User: What chemical problem does this site on a Bacillota acetyltransferase pose for a 67-residue minibinder?

Target: MQLKPYEDKYKNQVIALILYLQNYDNKVDLSLEEQPDMNAIPRYYFETGGNFWIVVNDEDLVVGTIGFLVKGKTGVLKKFFVHPDYRGRDKGVSTPLYDKLIETAKEKELDAIVLDTPANCHAAHRFYEKKGFVRIEKDDLPVQYDYPDRDSLLFLLEL

Starting binder: MKTAKELQIEYLQLVLKFLSKVKDPEEREAYAEKFYKWYKIMKRKGTVEESEKIIEKLKEEIRKYEQ

Modelled complex:
Amino acid sequence: MQLKPYEDKYKNQVIALILYLQNYDNKVDLSLEEQPDMNAIPRYYFETGGNFWIVVNDEDLVVGTIGFLVKGKTGVLKKFFVHPDYRGRDKGVSTPLYDKLIETAKEKELDAIVLDTPANCHAAHRFYEKKGFVRIEKDDLPVQYDYPDRDSLLFLLEL
Amino acid sequence: MKTAKELQIEYLQLVLKFLSKVKDPEEREAYAEKFYKWYKIMKRKGTVEESEKIIEKLKEEIRKYEQ
């Protein structure tokens, strides 16, 4: 397994993984047209001060993603998805991705990380709560950011 | 019996399974690009008949690869 920044040579694998997981695993009928960042990850994530990391296996297959936006002193965790065959078995995918985002946020001296996640994604809620995130309301957000509001919950981690 | 939406989800599941089996990274990315283009057609048409046709084309590609 290798954690590394996204490169455009993985674009179509990343798109396929995220679309499947959004439509099948998570809840909502999200189209690629509703997510213009997916076709322009360098522009939306890297050129704005963030990052987008992937995990590839020994065959260079994309098995995990995490996106990171920076807005002032707040980081935004986005697009955190793990291939179904690489979850819940100590595969070393989700934790390295998460830790890389947190490490980078601390190196940038950010004050907090925020995220949105659908209310029906109970495993995601447990993961974030174990990491110290707390549920917040929209009025508690330190910054405004765009997310599909399909019955989403907001979480915050102070750094 | 299956709706067009259920077939679209089945298609994406088959794509992910197949991409896990393609060992050459450049070949895998080429397949992913082709199958993403077919997915867009499937979504745009939105019919059971077109979705079934595209799923069969995917299954033919898988069979060809496994030979």

Reply: The binder must cover a greasy helical face, including target I15, L19, Y20 and Y24, while satisfying polar neighbors such as N12 and the acidic loop residues D29, E59 and D60. All structures and binding effects here are computed, not measured. Each mutant is built on and compared with the reference, the best design so far.

User: What does binder K43R do?

Reply: The calculation disfavors it. K43, on the second helix, forms a salt bridge with target D29. Arginine keeps the charge, but the mutant cannot be placed reliably, so charge alone seems insufficient.

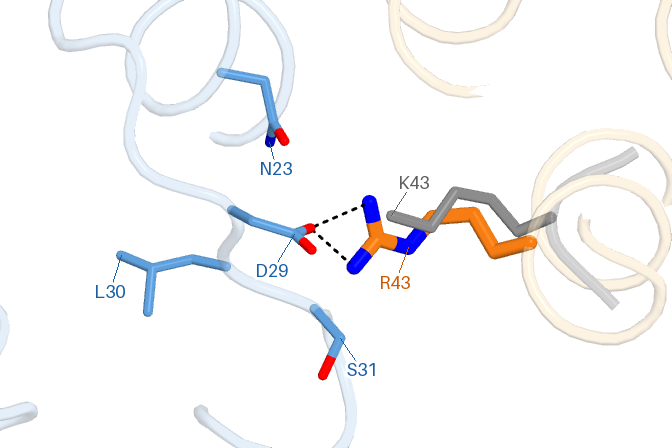
K43R near target N23 and D29, with the old side chain gray, the new one orange and target residues blue. These views use one predicted model apiece and draw its polar contacts as dashes; some don't hold up in repeat predictions, and the text doesn't count them.

User: And K5W, on the first helix?

Reply: It is disfavored. K5 lies against target D29 and pairs with its charge. Tryptophan gives up that pairing, and the mutant's position is uncertain.

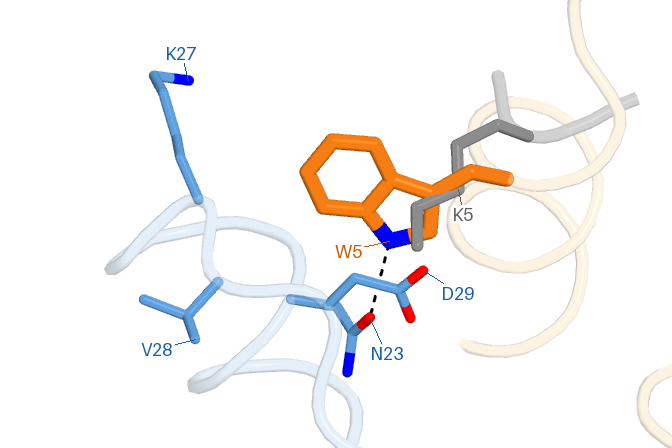
K5W beside target N23, K27 and D29.

User: What about L12F+Q13M+Y36R?

Reply: The combination is disfavored. Binder L12 and Q13 rest on target Y20, while Y36 covers target I15, L19 and L32. Charge may suit that greasy patch poorly, but no dependable complex emerges to separate the effects.

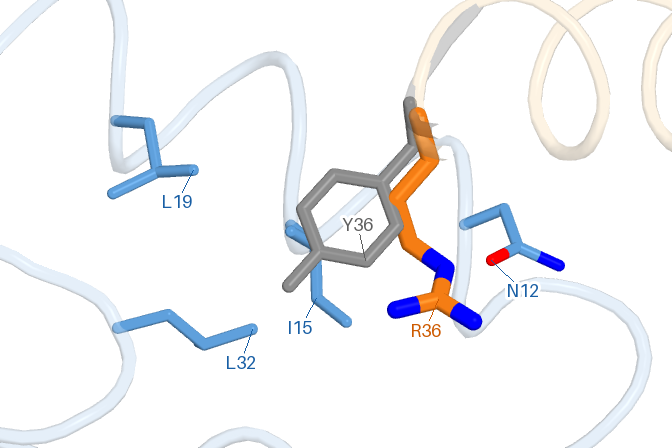
Y36R, overlaid on the reference pose, with target I15, L19 and L32.

User: How does P25N fare?

Reply: The calculation disfavors it. P25 meets target D60 at the start of the binder's second helix. Asparagine may loosen that junction, though the new contacts are unresolved.

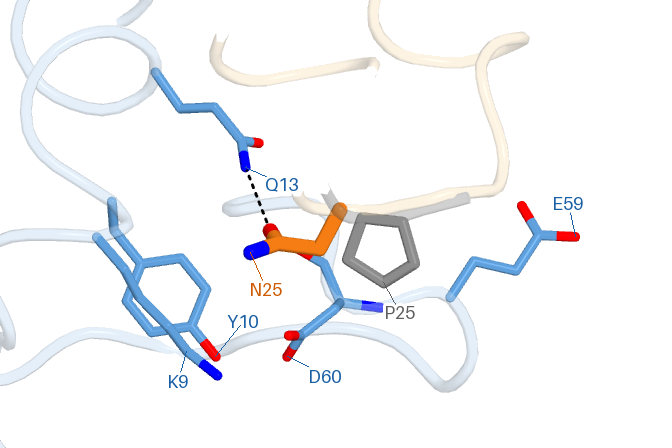
P25N near target E59 and D60.

User: And S20R?

Reply: This substitution is disfavored. Binder S20 only grazes target E59, L61 and H83. Arginine could in principle reach the acid, but no trustworthy model supports such a pairing.

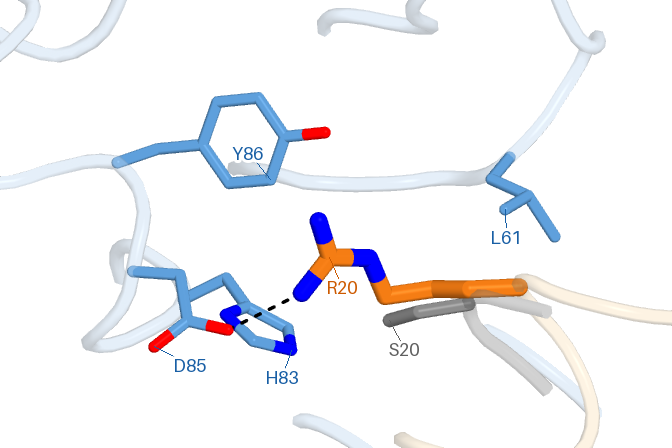
S20R with target L61, H83 and D85.

User: What happens with Q13Y+L19V+E29Q?

Reply: Together they are disfavored. Binder Q13 touches target Y20, binder L19 brushes target L61, and E29 hydrogen-bonds to target N12's side chain and backbone. Neutralizing E29 might weaken those bonds, but the placement is doubtful and no substitution is isolated.

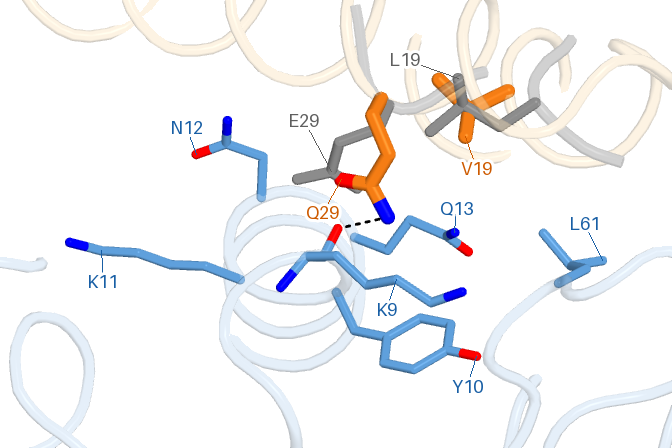
E29Q and L19V with target Y10, N12 and L61.

User: How about K5L?

Reply: Leucine is disfavored here. It cannot reproduce lysine's salt bridge with target D29, and the prediction settles on no replacement contact.

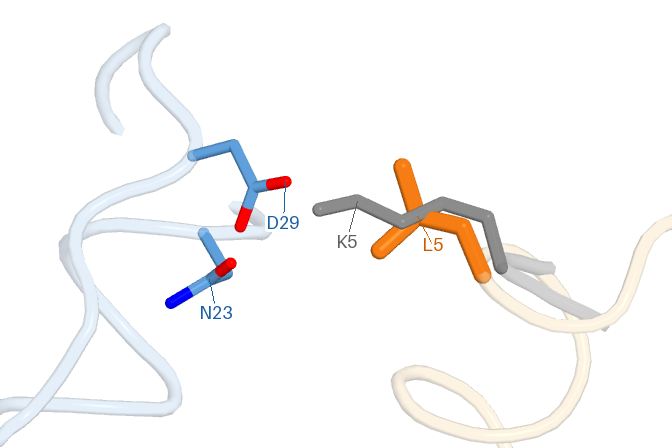
K5L, overlaid on the reference pose, near target N23 and D29.

User: And L16P+L19F+E33F?

Reply: The calculation strongly disfavors this mutant. Binder L16 sits against target L17 and Y20, binder L19 skims target L61, and E33 meets target N12. No clear complex results. Proline probably disrupts the first helix, although either phenylalanine could contribute.

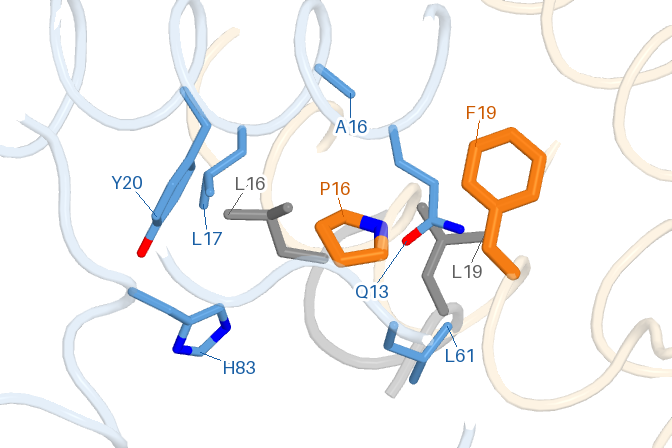
L16P and L19F with target L17, Y20 and L61.

User: What does Y36R do alone?

Reply: It is disfavored, with no reliable binding geometry. Replacing the ring over target I15, L19 and L32 with a charged group plausibly spoils a nonpolar contact.

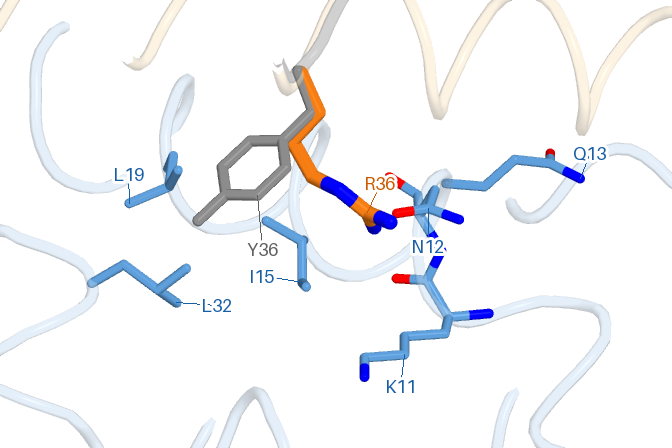
Y36R alone, overlaid on the reference pose, with target I15, L19 and L32.

User: And S20M?

Reply: Methionine is disfavored, and the mutant's placement is unclear. Since arginine fares similarly, serine's spot near target L61 and H83 may not accommodate a long side chain.

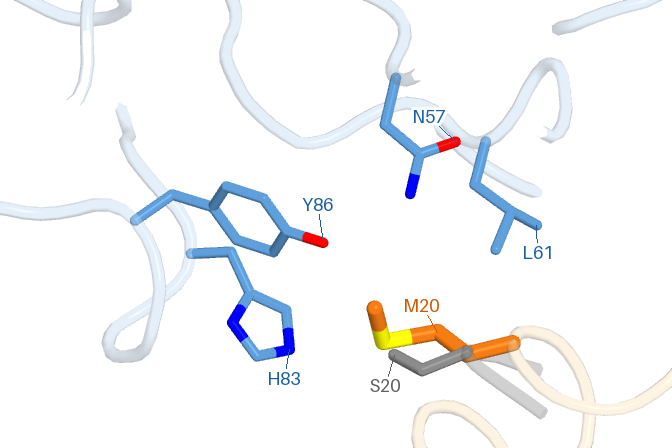
S20M near target L61, H83 and Y86.

User: What about K5N?

Reply: The calculation disfavors it and leaves its contacts undetermined. Short, neutral asparagine also forfeits the salt bridge to target D29, a possible cost shared with leucine and tryptophan.

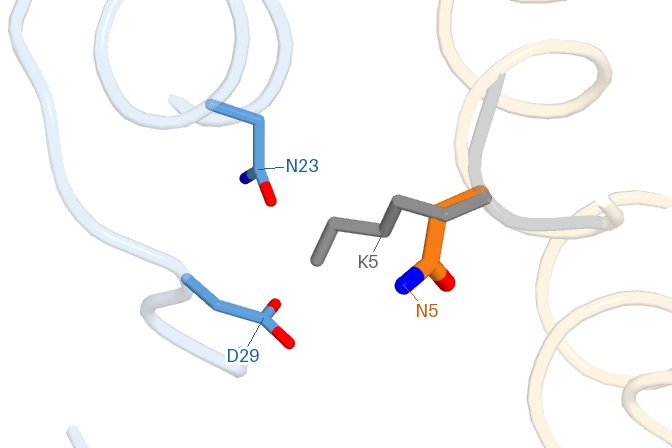
K5N, overlaid on the reference pose, beside target N23 and D29.

User: How does L16I+R28H+E33D fare?

Reply: It is heavily disfavored. Binder L16 contacts target L17 and Y20, E33 touches target N12, and R28 hydrogen-bonds to the backbone of target E59 and D60. Histidine and aspartate shorten the reach, and isoleucine changes the shape. Without a credible complex, any could be responsible.

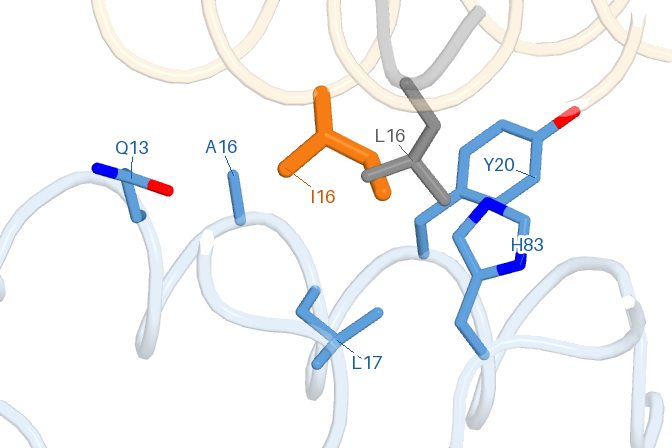
L16I with target A16, L17 and Y20.

User: And Q13M+E29Q+A32N?

Reply: This set is strongly disfavored. Binder Q13 leans on target Y20, while E29 and A32 both meet target N12. Altering both neighbors may upset the fit around that asparagine, but the new arrangement is uncertain.

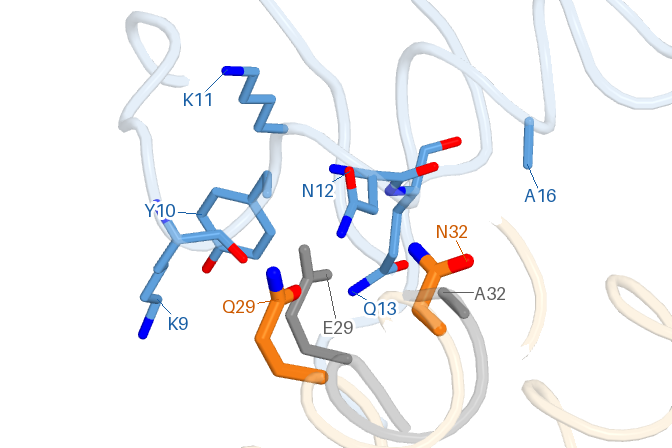
E29Q and A32N around target N12 and Q13.

User: What does E50A do?

Reply: The calculation favors it, and it becomes the reference. Position 50, on the third helix, has no lasting target contact as either residue, so contacts do not explain the gain. Alanine's helix preference or the lost negative charge might help.

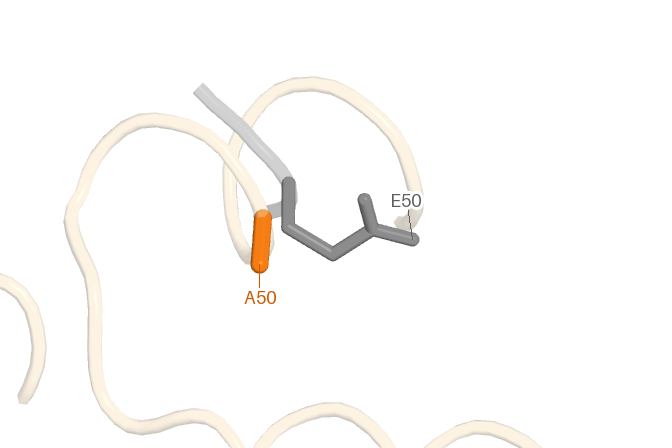
E50A, with no target residue close enough to be drawn.

User: What about I9F+L16F+Y39M?

Reply: Against the new reference, it is sharply disfavored. Binder I9 contacts target N23 and Y24, L16 meets target L17, Y20 and H83, and Y39 covers target L19. The added rings may crowd the interface, or the lost tyrosine may matter; the geometry is too uncertain to tell.

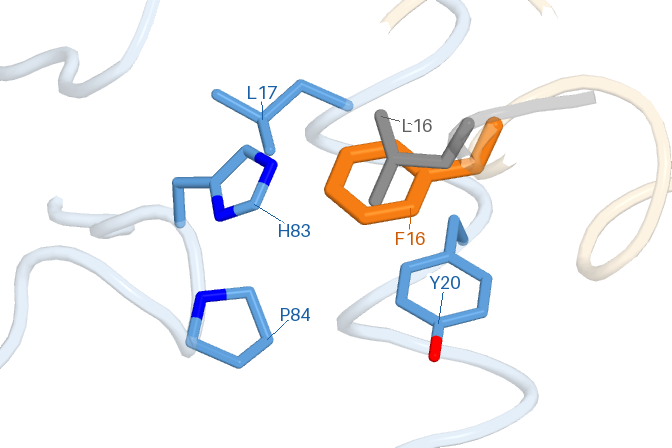
L16F with target L17, Y20 and H83.

User: And K5W with E50A in place?

Reply: The calculation strongly disfavors it. W5 hydrogen-bonds to target N23 and lies against target K27 and D29, but these contacts apparently fail to repay the lost salt bridge in this background.

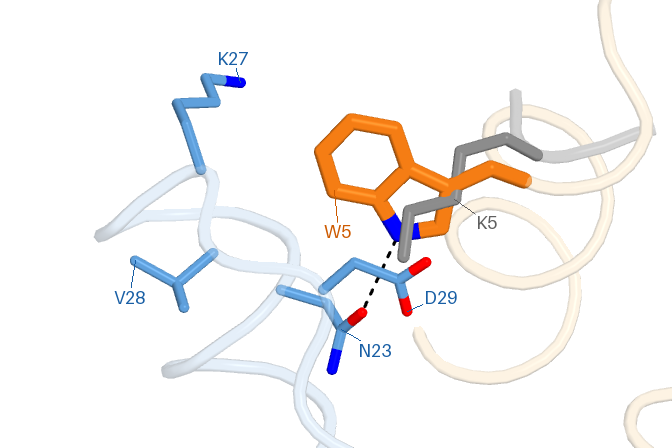
K5W in the E50A background, with target N23, K27 and D29.

User: How about K5E+L12F+E33R?

Reply: It is heavily disfavored, with no convincing placement. Binder E5 would face the like charge of target D29, F12 adds bulk at target L19 and Y20, and R33 reverses the charge beside target N12. Repulsion is plausible, but not isolated.

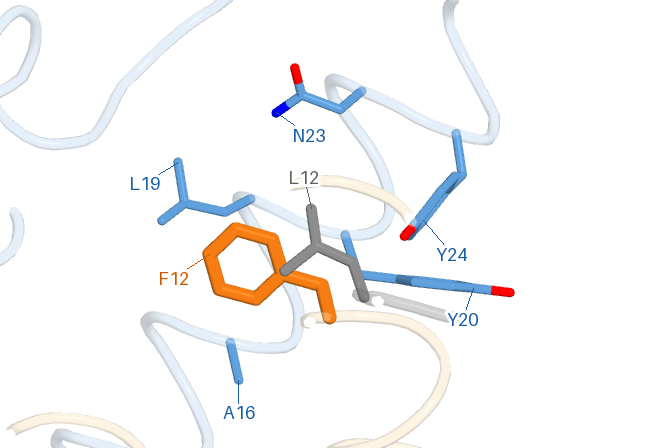
L12F with target L19, Y20 and Y24.

User: And K5W+I9V+Y36L?

Reply: The calculation strongly favors this mutant, which becomes the reference and retains E50A. W5 trades the salt bridge for a hydrogen bond to target N23 and packing against N23, K27 and D29. V9 keeps isoleucine's contacts with target N23 and Y24. L36 still touches target I15 but exchanges L19 and L32 for N12 and A16. Binder E29 also gains contact with target K9 and hydrogen bonds to target Q13 and the K11 backbone.

Since K5W alone is disfavored, the gain needs I9V, Y36L or both. The smaller side chains may let the helices settle closer.

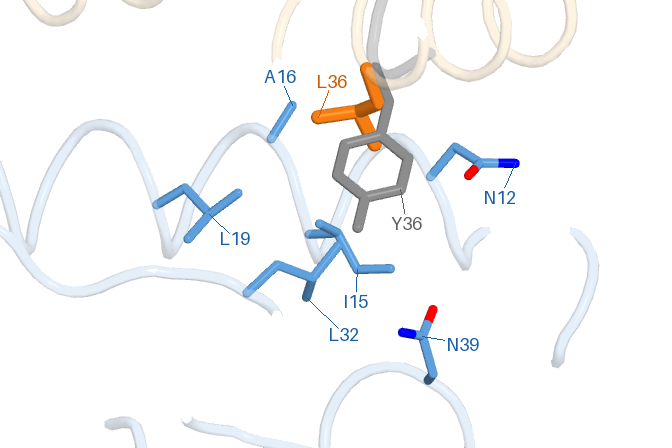
Y36L with target N12, I15, A16 and L19.

User: What does A32H do?

Reply: It is strongly disfavored. Binder A32 fits against target N12, where an imidazole ring probably lacks room, though the mutant yields no dependable structure.

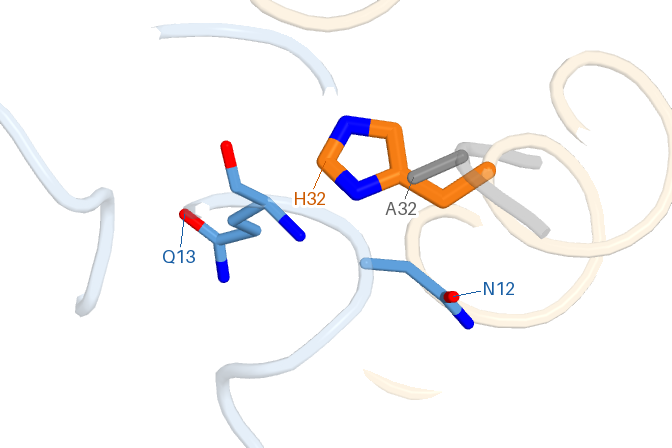
A32H beside target N12 and Q13.

User: Which design is best overall?

Reply: K5W+I9V+Y36L+E50A, which the calculation favors over the start by a wide margin, with a confidently predicted interface.

Final binder: MKTAWELQVEYLQLVLKFLSKVKDPEEREAYAEKFLKWYKIMKRKGTVEASEKIIEKLKEEIRKYEQ

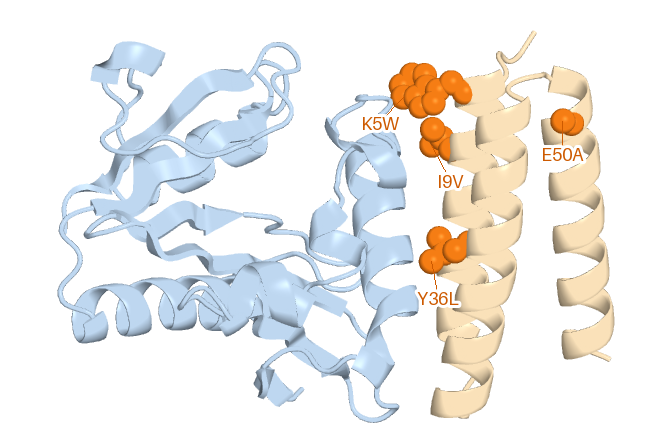
The final complex, with the target pale blue, the binder pale orange and side chains that differ from the start as orange spheres.

User: What does this target want from a binder?

Reply: The predictions favor moderately sized nonpolar residues on its helical face: binder V9 at target Y24, L12 and L16 around target Y20, and L36 at target I15 and A16. Binder Y39 covers target L19, and Q13 hydrogen-bonds to target Y20. W5 is favored only in company with V9 and L36, and alanine is preferred to glutamate at position 50, away from the interface.

The favored design anchors that patch with polar groups. Binder E29 hydrogen-bonds to target residues K11 through Q13, R28 reaches the backbone of target E59 and D60, and K23 and K43 pair with target E59 and D29, respectively.

The predictions favor keeping binder S20 and A32 small and retaining P25. They argue against arginine at 36 or 43, and against replacing K5 alone with tryptophan, leucine or asparagine. Mutants with phenylalanine at 9, 12 or 16 are also disfavored, though that evidence comes only from combinations.